Interviewer: A methionine, set in a helix between a glutamine and a histidine, marks the site on our target, a bacterial RsbT co-antagonist protein RsbRD N-terminal domain-containing protein.

The target sequence is: MLSHRLIQLIQDHADGLTREALQDLLTNSRTPSFRKVPCEEIEARIGALYRNLGNWIGAPDDAVRAGYEDWGRKRFRQGIPVSELIYTMILAKHHLRRYIRDHGLVEFSGDRIAPAELLPLQMHSLQEANTMIGEFFDRALYHLARGYELEGAAERPRAACATTTRAR

The starting minibinder, 70 residues long, is: MTFEELKDAVFNGEAEVVPLSLDGYPLAALFTDDYVYVAYADRLLRFTPEEYKTEKAKEKVEEAIKEVKQ

The predicted pose of the binder on its target:
């Protein structure tokens, strides 16, 4: 119940979160190669993450793969270093976590908080939110990296192993 | 650490939250690298890991809960 309300609030604020993450990414010293990518493309991808957060949390692995593997392939083709691609997910997670922290008391506990229940319930809810969000970001990161790696293997020469000399 | 830092630690997975109760009263123990915190109502107690294992720590928690119930 609490987690669903928080997810809906995040989705309702997805555009603001997206703009913050995009601005951070475009000015961040750890992601310089993204400056060559059209900002609308970056914005669309980050926005889809936040806008559909409820669809990602709890999704089966095949759904997360379908959502993120091709993104990794594309970033390889664009010449984005894998470390910067990974850092994009770190930034997206950071801005999400900051938003939850700033709004978490009210939205974790609903509209009213009884003082006798505040901290134990709040801390448990924070741990649950961390677990759910962390599991999604970990799986998405794996599939991003896997897609990046698969695209690299498809473009790397098998010719390095193509000593196809036939025995007579 | 400050209360805000503790919230961040829990949310970042850097602290473990263990639900507890004492005589039916809901608590949480929060395990960090350096300290164990016991959350009850809107308050925290802090213990070193060694202190947390002692009967004195349990007595402090029991005494703290009595104060809140009043």
């Amino acid at each position: 119940m609490l987690s669903h309300r928080l997810i809906q609030l995040i989705q309702d604020h997805a555009d603001g979160l997206t703009r913050e993450a995009l601005q951070d990414l475009l000015t961040n010293s750890r992601t310089p190669s993204f400056r060559k990518v059209p900002c609308e493309e970056i914005e669309a991808r980050i926005g889809a993450l936040y806008r559909n957060l409820g669809n990602w949390i709890g999704a089966p692995d095949d759904a997360v793969r379908a959502g993120y593997e091709d993104w990794g392939r594309k970033r390889f083709r664009q010449g984005i270093p894998v470390s910067e691609l990974i850092y994009t997910m770190i930034l997206a997670k950071h801005h999400l976590r900051r938003y939850i922290r700033d709004h978490g008391l009210v939205e974790f506990s609903g509209d009213r908080i009884a003082p006798a229940e505040l901290l134990p319930l709040q801390m448990h809810s924070l741990q649950e939110a961390n677990t759910m969000i962390g599991e999604f970001f970990d799986r998405a990161l794996y599939h991003l990296a896997r897609g990046y790696e698969l695209e690299g293997a498809a473009e790397r020469p098998r010719a390095a192993c193509a000593t196809t000399t036939r025995a007579r | 650490m400050t209360f805000e830092e503790l919230k961040d630690a829990v949310f970042n997975g850097e602290a473990e939250v263990v639900p507890l109760s004492l005589d039916g009263y809901p608590l949480a123990a929060l395990f960090t690298d350096d300290y164990v915190y016991v959350a009850y109502a809107d308050r925290l107690l802090r213990f070193t890991p060694e202190e947390y294992k002692t009967e004195k720590a349990k007595e402090k928690v029991e005494e703290a809960i009595k104060e809140v119930k009043q």

Designer: Every structure and binding effect here is computed, and none has been tested experimentally.

Interviewer: Would Ala39Gly, in the binder's third strand, tighten or loosen the grip on the target? The starting design has no reliable placement, so Ala39's contacts are unknown.

Designer: Neither, likely. Predicted binding is about the same without the methyl group, and the placement remains uncertain. The starting design stays as the parent, the best design so far.

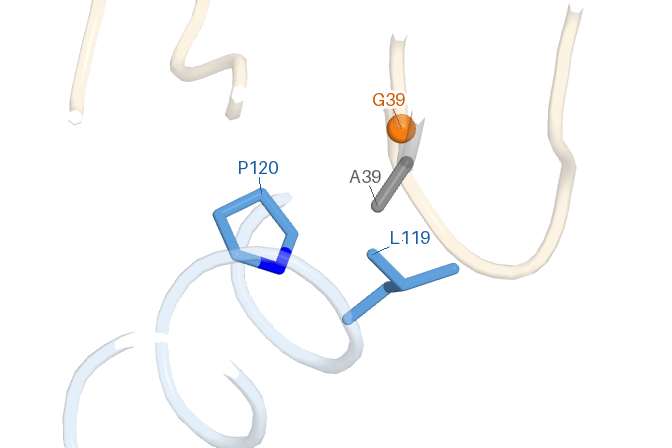
Ala39Gly is shown with the old side chain in gray, the new in orange, and target Leu119 and Pro120 in blue. Here and below, any dashes link polar atoms that lie close in one sampled model; the text follows the consensus of the predictions, so the two can differ.

Interviewer: Does binding rise after Leu44Pro, in the fourth strand, where the contacts are also unknown?

Designer: No, it is predicted to fall. No dependable pose explains this, though proline lacks a backbone NH and may disrupt the strand.

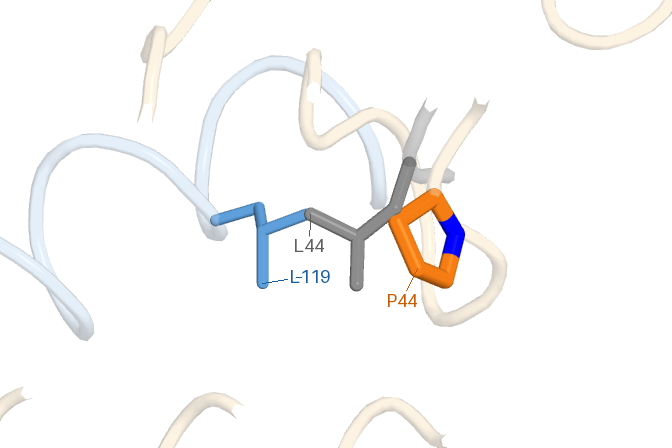
Leu44Pro is shown with target Leu119.

Interviewer: Suppose the parent acquires Pro19Arg, replacing a first-strand proline with no known partner. Which way would binding move?

Designer: Upward, most likely, and this design becomes the parent. Arg19 rests against target His124. That contact may help, as may relieving the strand of a proline.

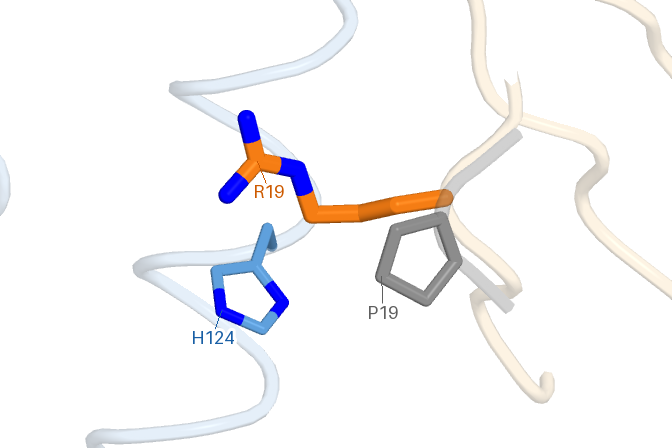
Pro19Arg is shown with target His124.

Interviewer: Pro26, in the binder's second strand, lies against target Ala116 and Glu117. Would Pro26Leu tighten or loosen the grip?

Designer: Loosen it, by prediction. The binder no longer has a clear placement. Perhaps the compact ring suits this spot better than a longer, flexible side chain.

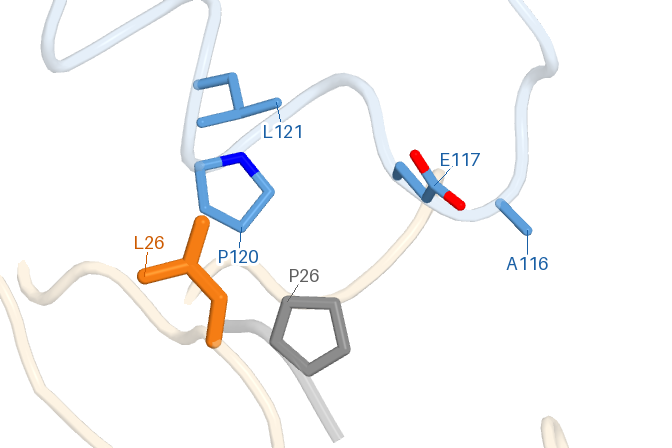
Pro26Leu is shown with target Ala116, Glu117, Pro120 and Leu121.

Interviewer: In the binder's first helix, Lys7 leans on target Met123 and Leu126. Does binding rise after Lys7Leu?

Designer: No, predicted binding falls sharply, and the pose becomes unreliable. Lysine's long carbon chain can cover hydrophobic residues while keeping its charge exposed, which branched leucine may be unable to mimic.

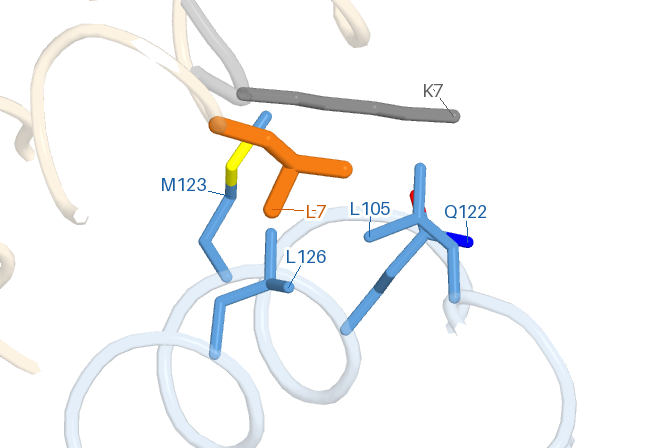
Lys7Leu is overlaid on the parent's pose, with target Leu105, Gln122, Met123 and Leu126.

Interviewer: The binder's loop residue Asp42 just grazes target Pro115, Leu118 and Leu119. Where would Asp42Ser send binding?

Designer: Far downward, in the prediction, with no trustworthy pose. Such faint contacts don't explain so large a loss; aspartate may help shape the loop.

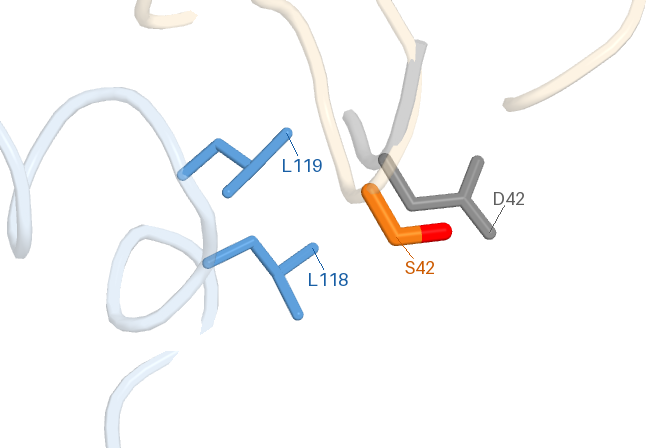
Asp42Ser is shown with target Leu118 and Leu119.

Interviewer: Phe11, on the binder's first helix, nestles among target Arg97, Ile100, Arg101, Leu126, Ala129 and Asn130, and its backbone hydrogen-bonds to Arg97. Would Phe11Ala tighten or loosen the grip?

Designer: Loosen it greatly, as modelled. No convincing pose remains, probably because a methyl group cannot fill the space the aromatic ring occupies.

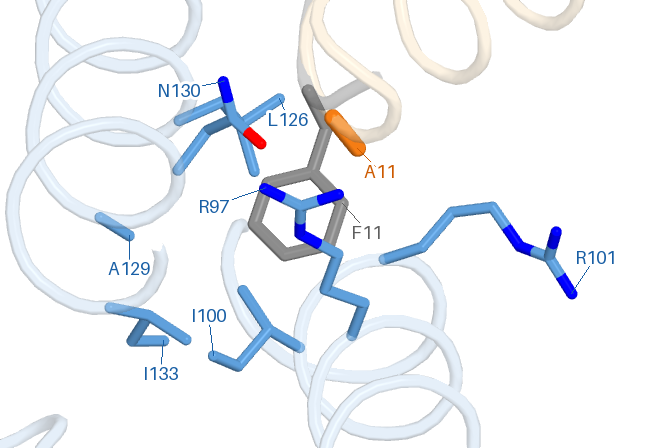
Phe11Ala is shown with target residues including Arg97, Ile100, Leu126 and Ile133.

Interviewer: Back at binder Asp42, with its light touch on target Pro115, Leu118 and Leu119, does binding rise after Asp42Glu?

Designer: No, it is expected to fall, and the placement is uncertain. Glutamate costs less than serine, which suggests that the charge helps but that aspartate's shorter reach matters too.

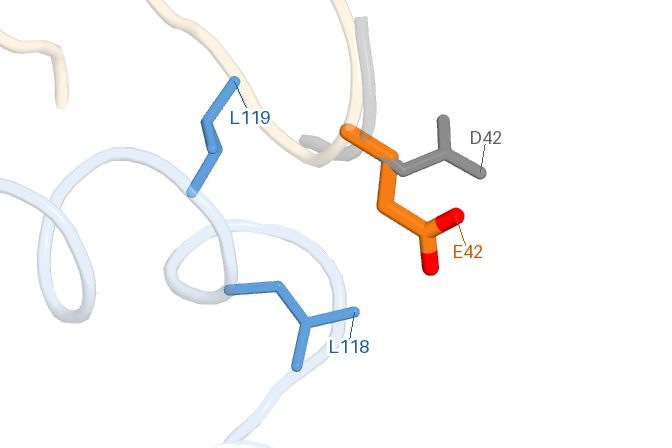
Asp42Glu is shown with target Leu118 and Leu119.

Interviewer: Binder Leu6, in the first helix, contacts target Met123. If the parent takes on Leu6His, which way does binding go?

Designer: Steeply downward, most likely, and the binder has no settled position. A polar ring is plausibly a poorer partner for methionine than leucine is.

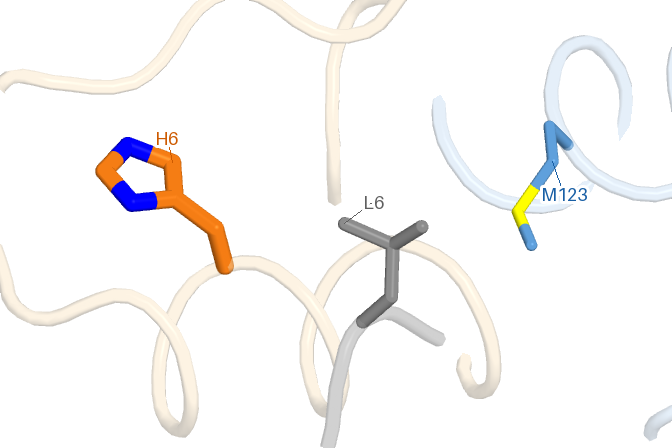
Leu6His is overlaid on the parent's pose, with target Met123.

Interviewer: Glu4, on the same binder helix, makes no lasting target contact. Would Glu4Gln tighten or loosen the grip?

Designer: Tighten it, the prediction says, so the mutation is carried forward. Gln4 only brushes target Arg101 and Leu105, which hardly explains the gain. Removing a negative charge may contribute.

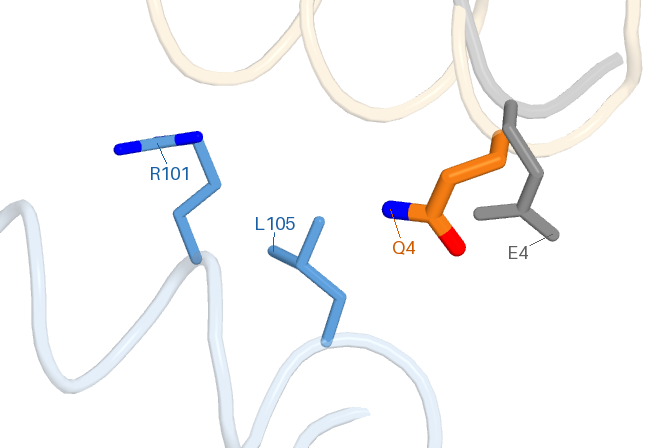
Glu4Gln is shown with target Arg101 and Leu105.

Interviewer: In this new parent, Pro26 still meets target Ala116 and Glu117. Does binding rise after Pro26Leu here?

Designer: No, computed binding falls a long way, again without a clear pose. Leucine loses in both backgrounds, so the problem is probably local.

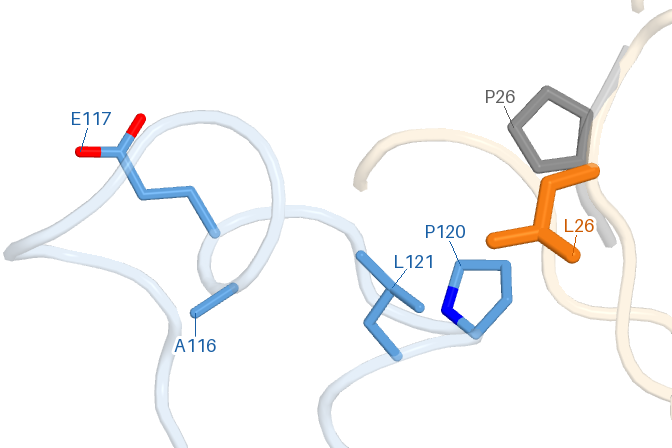
Pro26Leu is shown with target Ala116, Glu117, Pro120 and Leu121.

Interviewer: Imagine Leu6Asn, replacing the binder leucine that lies on target Met123. Where would binding move?

Designer: Sharply downward, by prediction, leaving the placement unresolved. With both asparagine and histidine faring badly, this position appears to need a hydrophobic side chain.

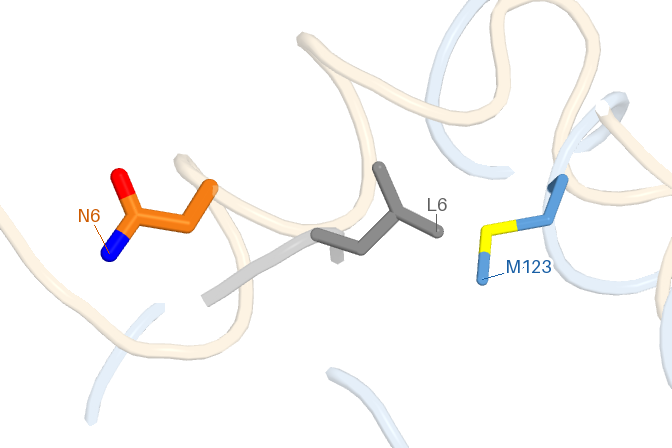
Leu6Asn is overlaid on the parent's pose, with target Met123.

Interviewer: Would Pro26Ile, at the binder's contact with target Ala116 and Glu117, tighten or loosen the grip?

Designer: Loosen it, as modelled. Ile26 merely skims target Pro120 and Leu121, although binder Ala41 gains contact with target Ala116. Like leucine, isoleucine seems unable to reproduce proline's fit.

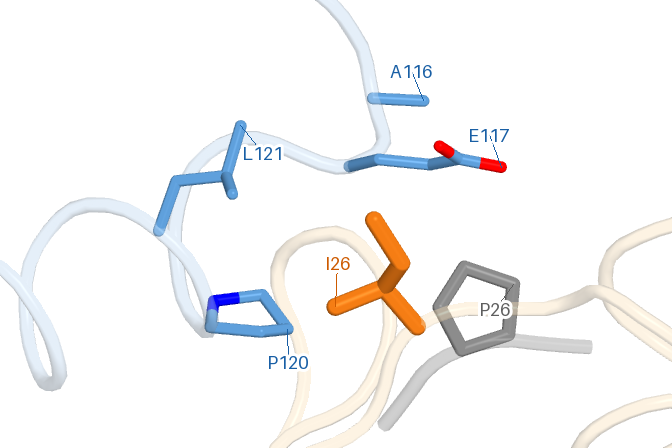
Pro26Ile is shown with target Ala116, Glu117, Pro120 and Leu121.

Interviewer: Asp8, in the binder's first helix, scarcely reaches target Arg101 and Leu105. Does binding rise after Asp8Gln?

Designer: Yes, predicted binding rises greatly, and this becomes the parent. Gln8 lies against target Arg101 and hydrogen-bonds to the backbone of both Arg97 and Arg101. Glutamine is longer than aspartate and can donate hydrogen bonds, which probably suits those backbone carbonyls.

The neighbours shift too, and may share in the effect. Binder Lys7 gains packing with target Val106 and Glu107, plus a salt bridge to Glu107. Binder Phe11 loses its backbone bond to target Arg97 and its contact with Asn130, while binder Asn12 loses a hydrogen bond to that arginine.

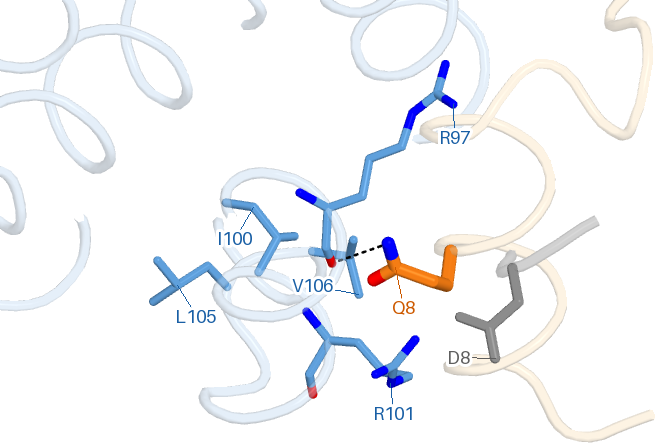
Asp8Gln is shown with target Arg97, Ile100, Arg101, Leu105 and Val106.

Interviewer: Binder Arg19 now forms a salt bridge with target Glu117 as well as touching His124. With Arg19Ile, which direction would binding take?

Designer: Far downward, most likely. Ile19 still touches target His124 but cannot form the salt bridge, so the charge pair looks important. Also lost are binder Lys7's packing with target Glu107, and binder Gln8's hydrogen bond and Asn12's packing with target Arg97.

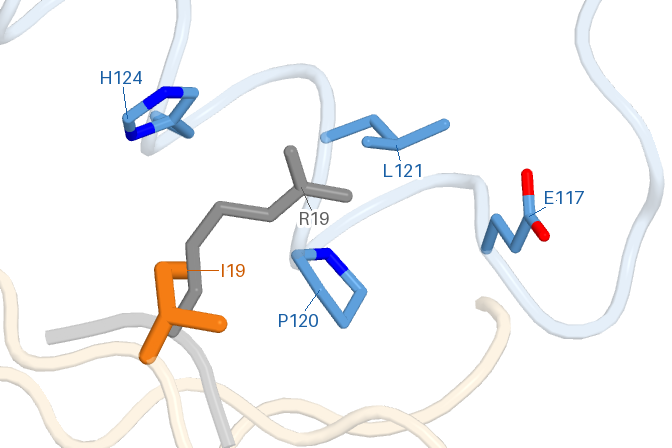
Arg19Ile is shown with target Glu117, Pro120, Leu121 and His124.

Interviewer: Asn12, in the binder's first helix, sits against target Arg97 and bonds to it through its own backbone. Would Asn12Tyr tighten or loosen the grip?

Designer: Loosen it considerably, in the prediction. Tyr12 keeps those contacts, adds a bond to target Arg97's backbone and reaches Arg101, while binder Phe11 gains packing and a backbone bond with target Asn130. But binder Gln8 loses its bonds to the target backbone, and binder Lys7 its packing with target Glu107. The bulky ring may displace interactions worth more than those it adds.

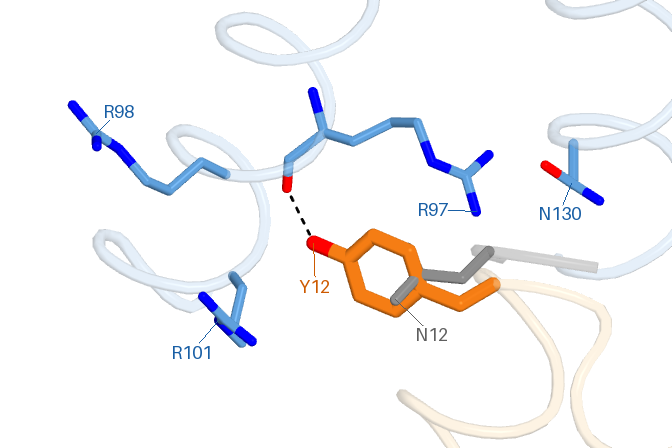
Asn12Tyr is shown with target Arg97, Arg98, Arg101 and Asn130.

Interviewer: In this parent, third-strand Ala39 lies against target Leu119 and Pro120. Does binding rise after Ala39Val?

Designer: No, it is predicted to fall steeply. Val39 keeps only target Pro120. Binder Gln4 gains contact with target Glu107, and binder Val17 with target His124, but binder Leu6, Phe11 and Tyr25 come away from target Met123, Leu126 and Ala116, respectively. The extra bulk probably tilts a closely fitted interface.

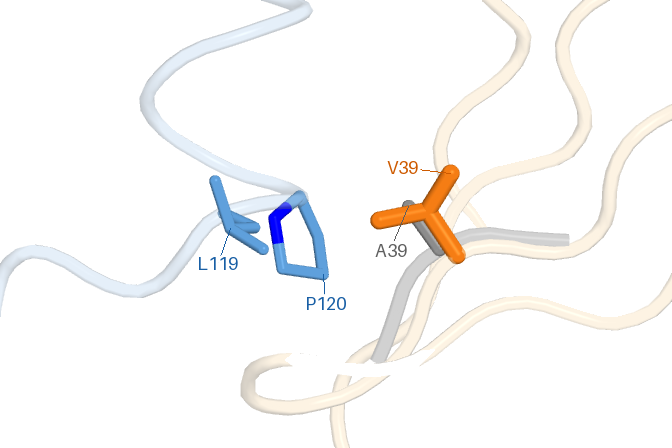
Ala39Val is shown with target Leu119 and Pro120.

Interviewer: Which design is best overall?

Designer: The one carrying Glu4Gln, Asp8Gln and Pro19Arg. It is predicted to bind far better than the start, with a confidently modelled interface.

Its sequence is: MTFQELKQAVFNGEAEVVRLSLDGYPLAALFTDDYVYVAYADRLLRFTPEEYKTEKAKEKVEEAIKEVKQ

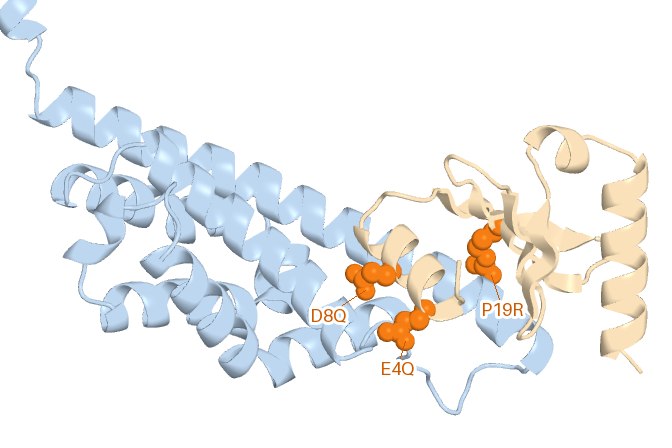
The final complex is shown with the target in pale blue, the binder in pale orange, and side chains that differ from the start as orange spheres.

Interviewer: What does this target want from a binder?

Designer: The predictions favor a hydrophobic centre. Binder Leu6, Val10, Val17 and Leu30 gather around target Met123, while a large ring at binder position 11 fits among target Leu6, Ile100, Leu126, Ala129 and Ile133. Along the target stretch from Ala116 to Pro120, they favor compact binder residues: proline at 26 and alanine at 39.

Around that centre, they favor long polar side chains on the binder: Lys7 pairing with target Glu107, Arg19 pairing with target Glu117, and Gln8 bonding to the target backbone at Arg97 and Arg101. Glutamine at binder position 4 and aspartate at 42 are also preferred, for less clear reasons.

They argue against polar replacements at binder position 6, shrinking Phe11, trading Lys7 or Arg19 for branched hydrophobic residues, proline at strand position 44, and extra bulk at 12, 26 or 39, even where that bulk creates new contacts.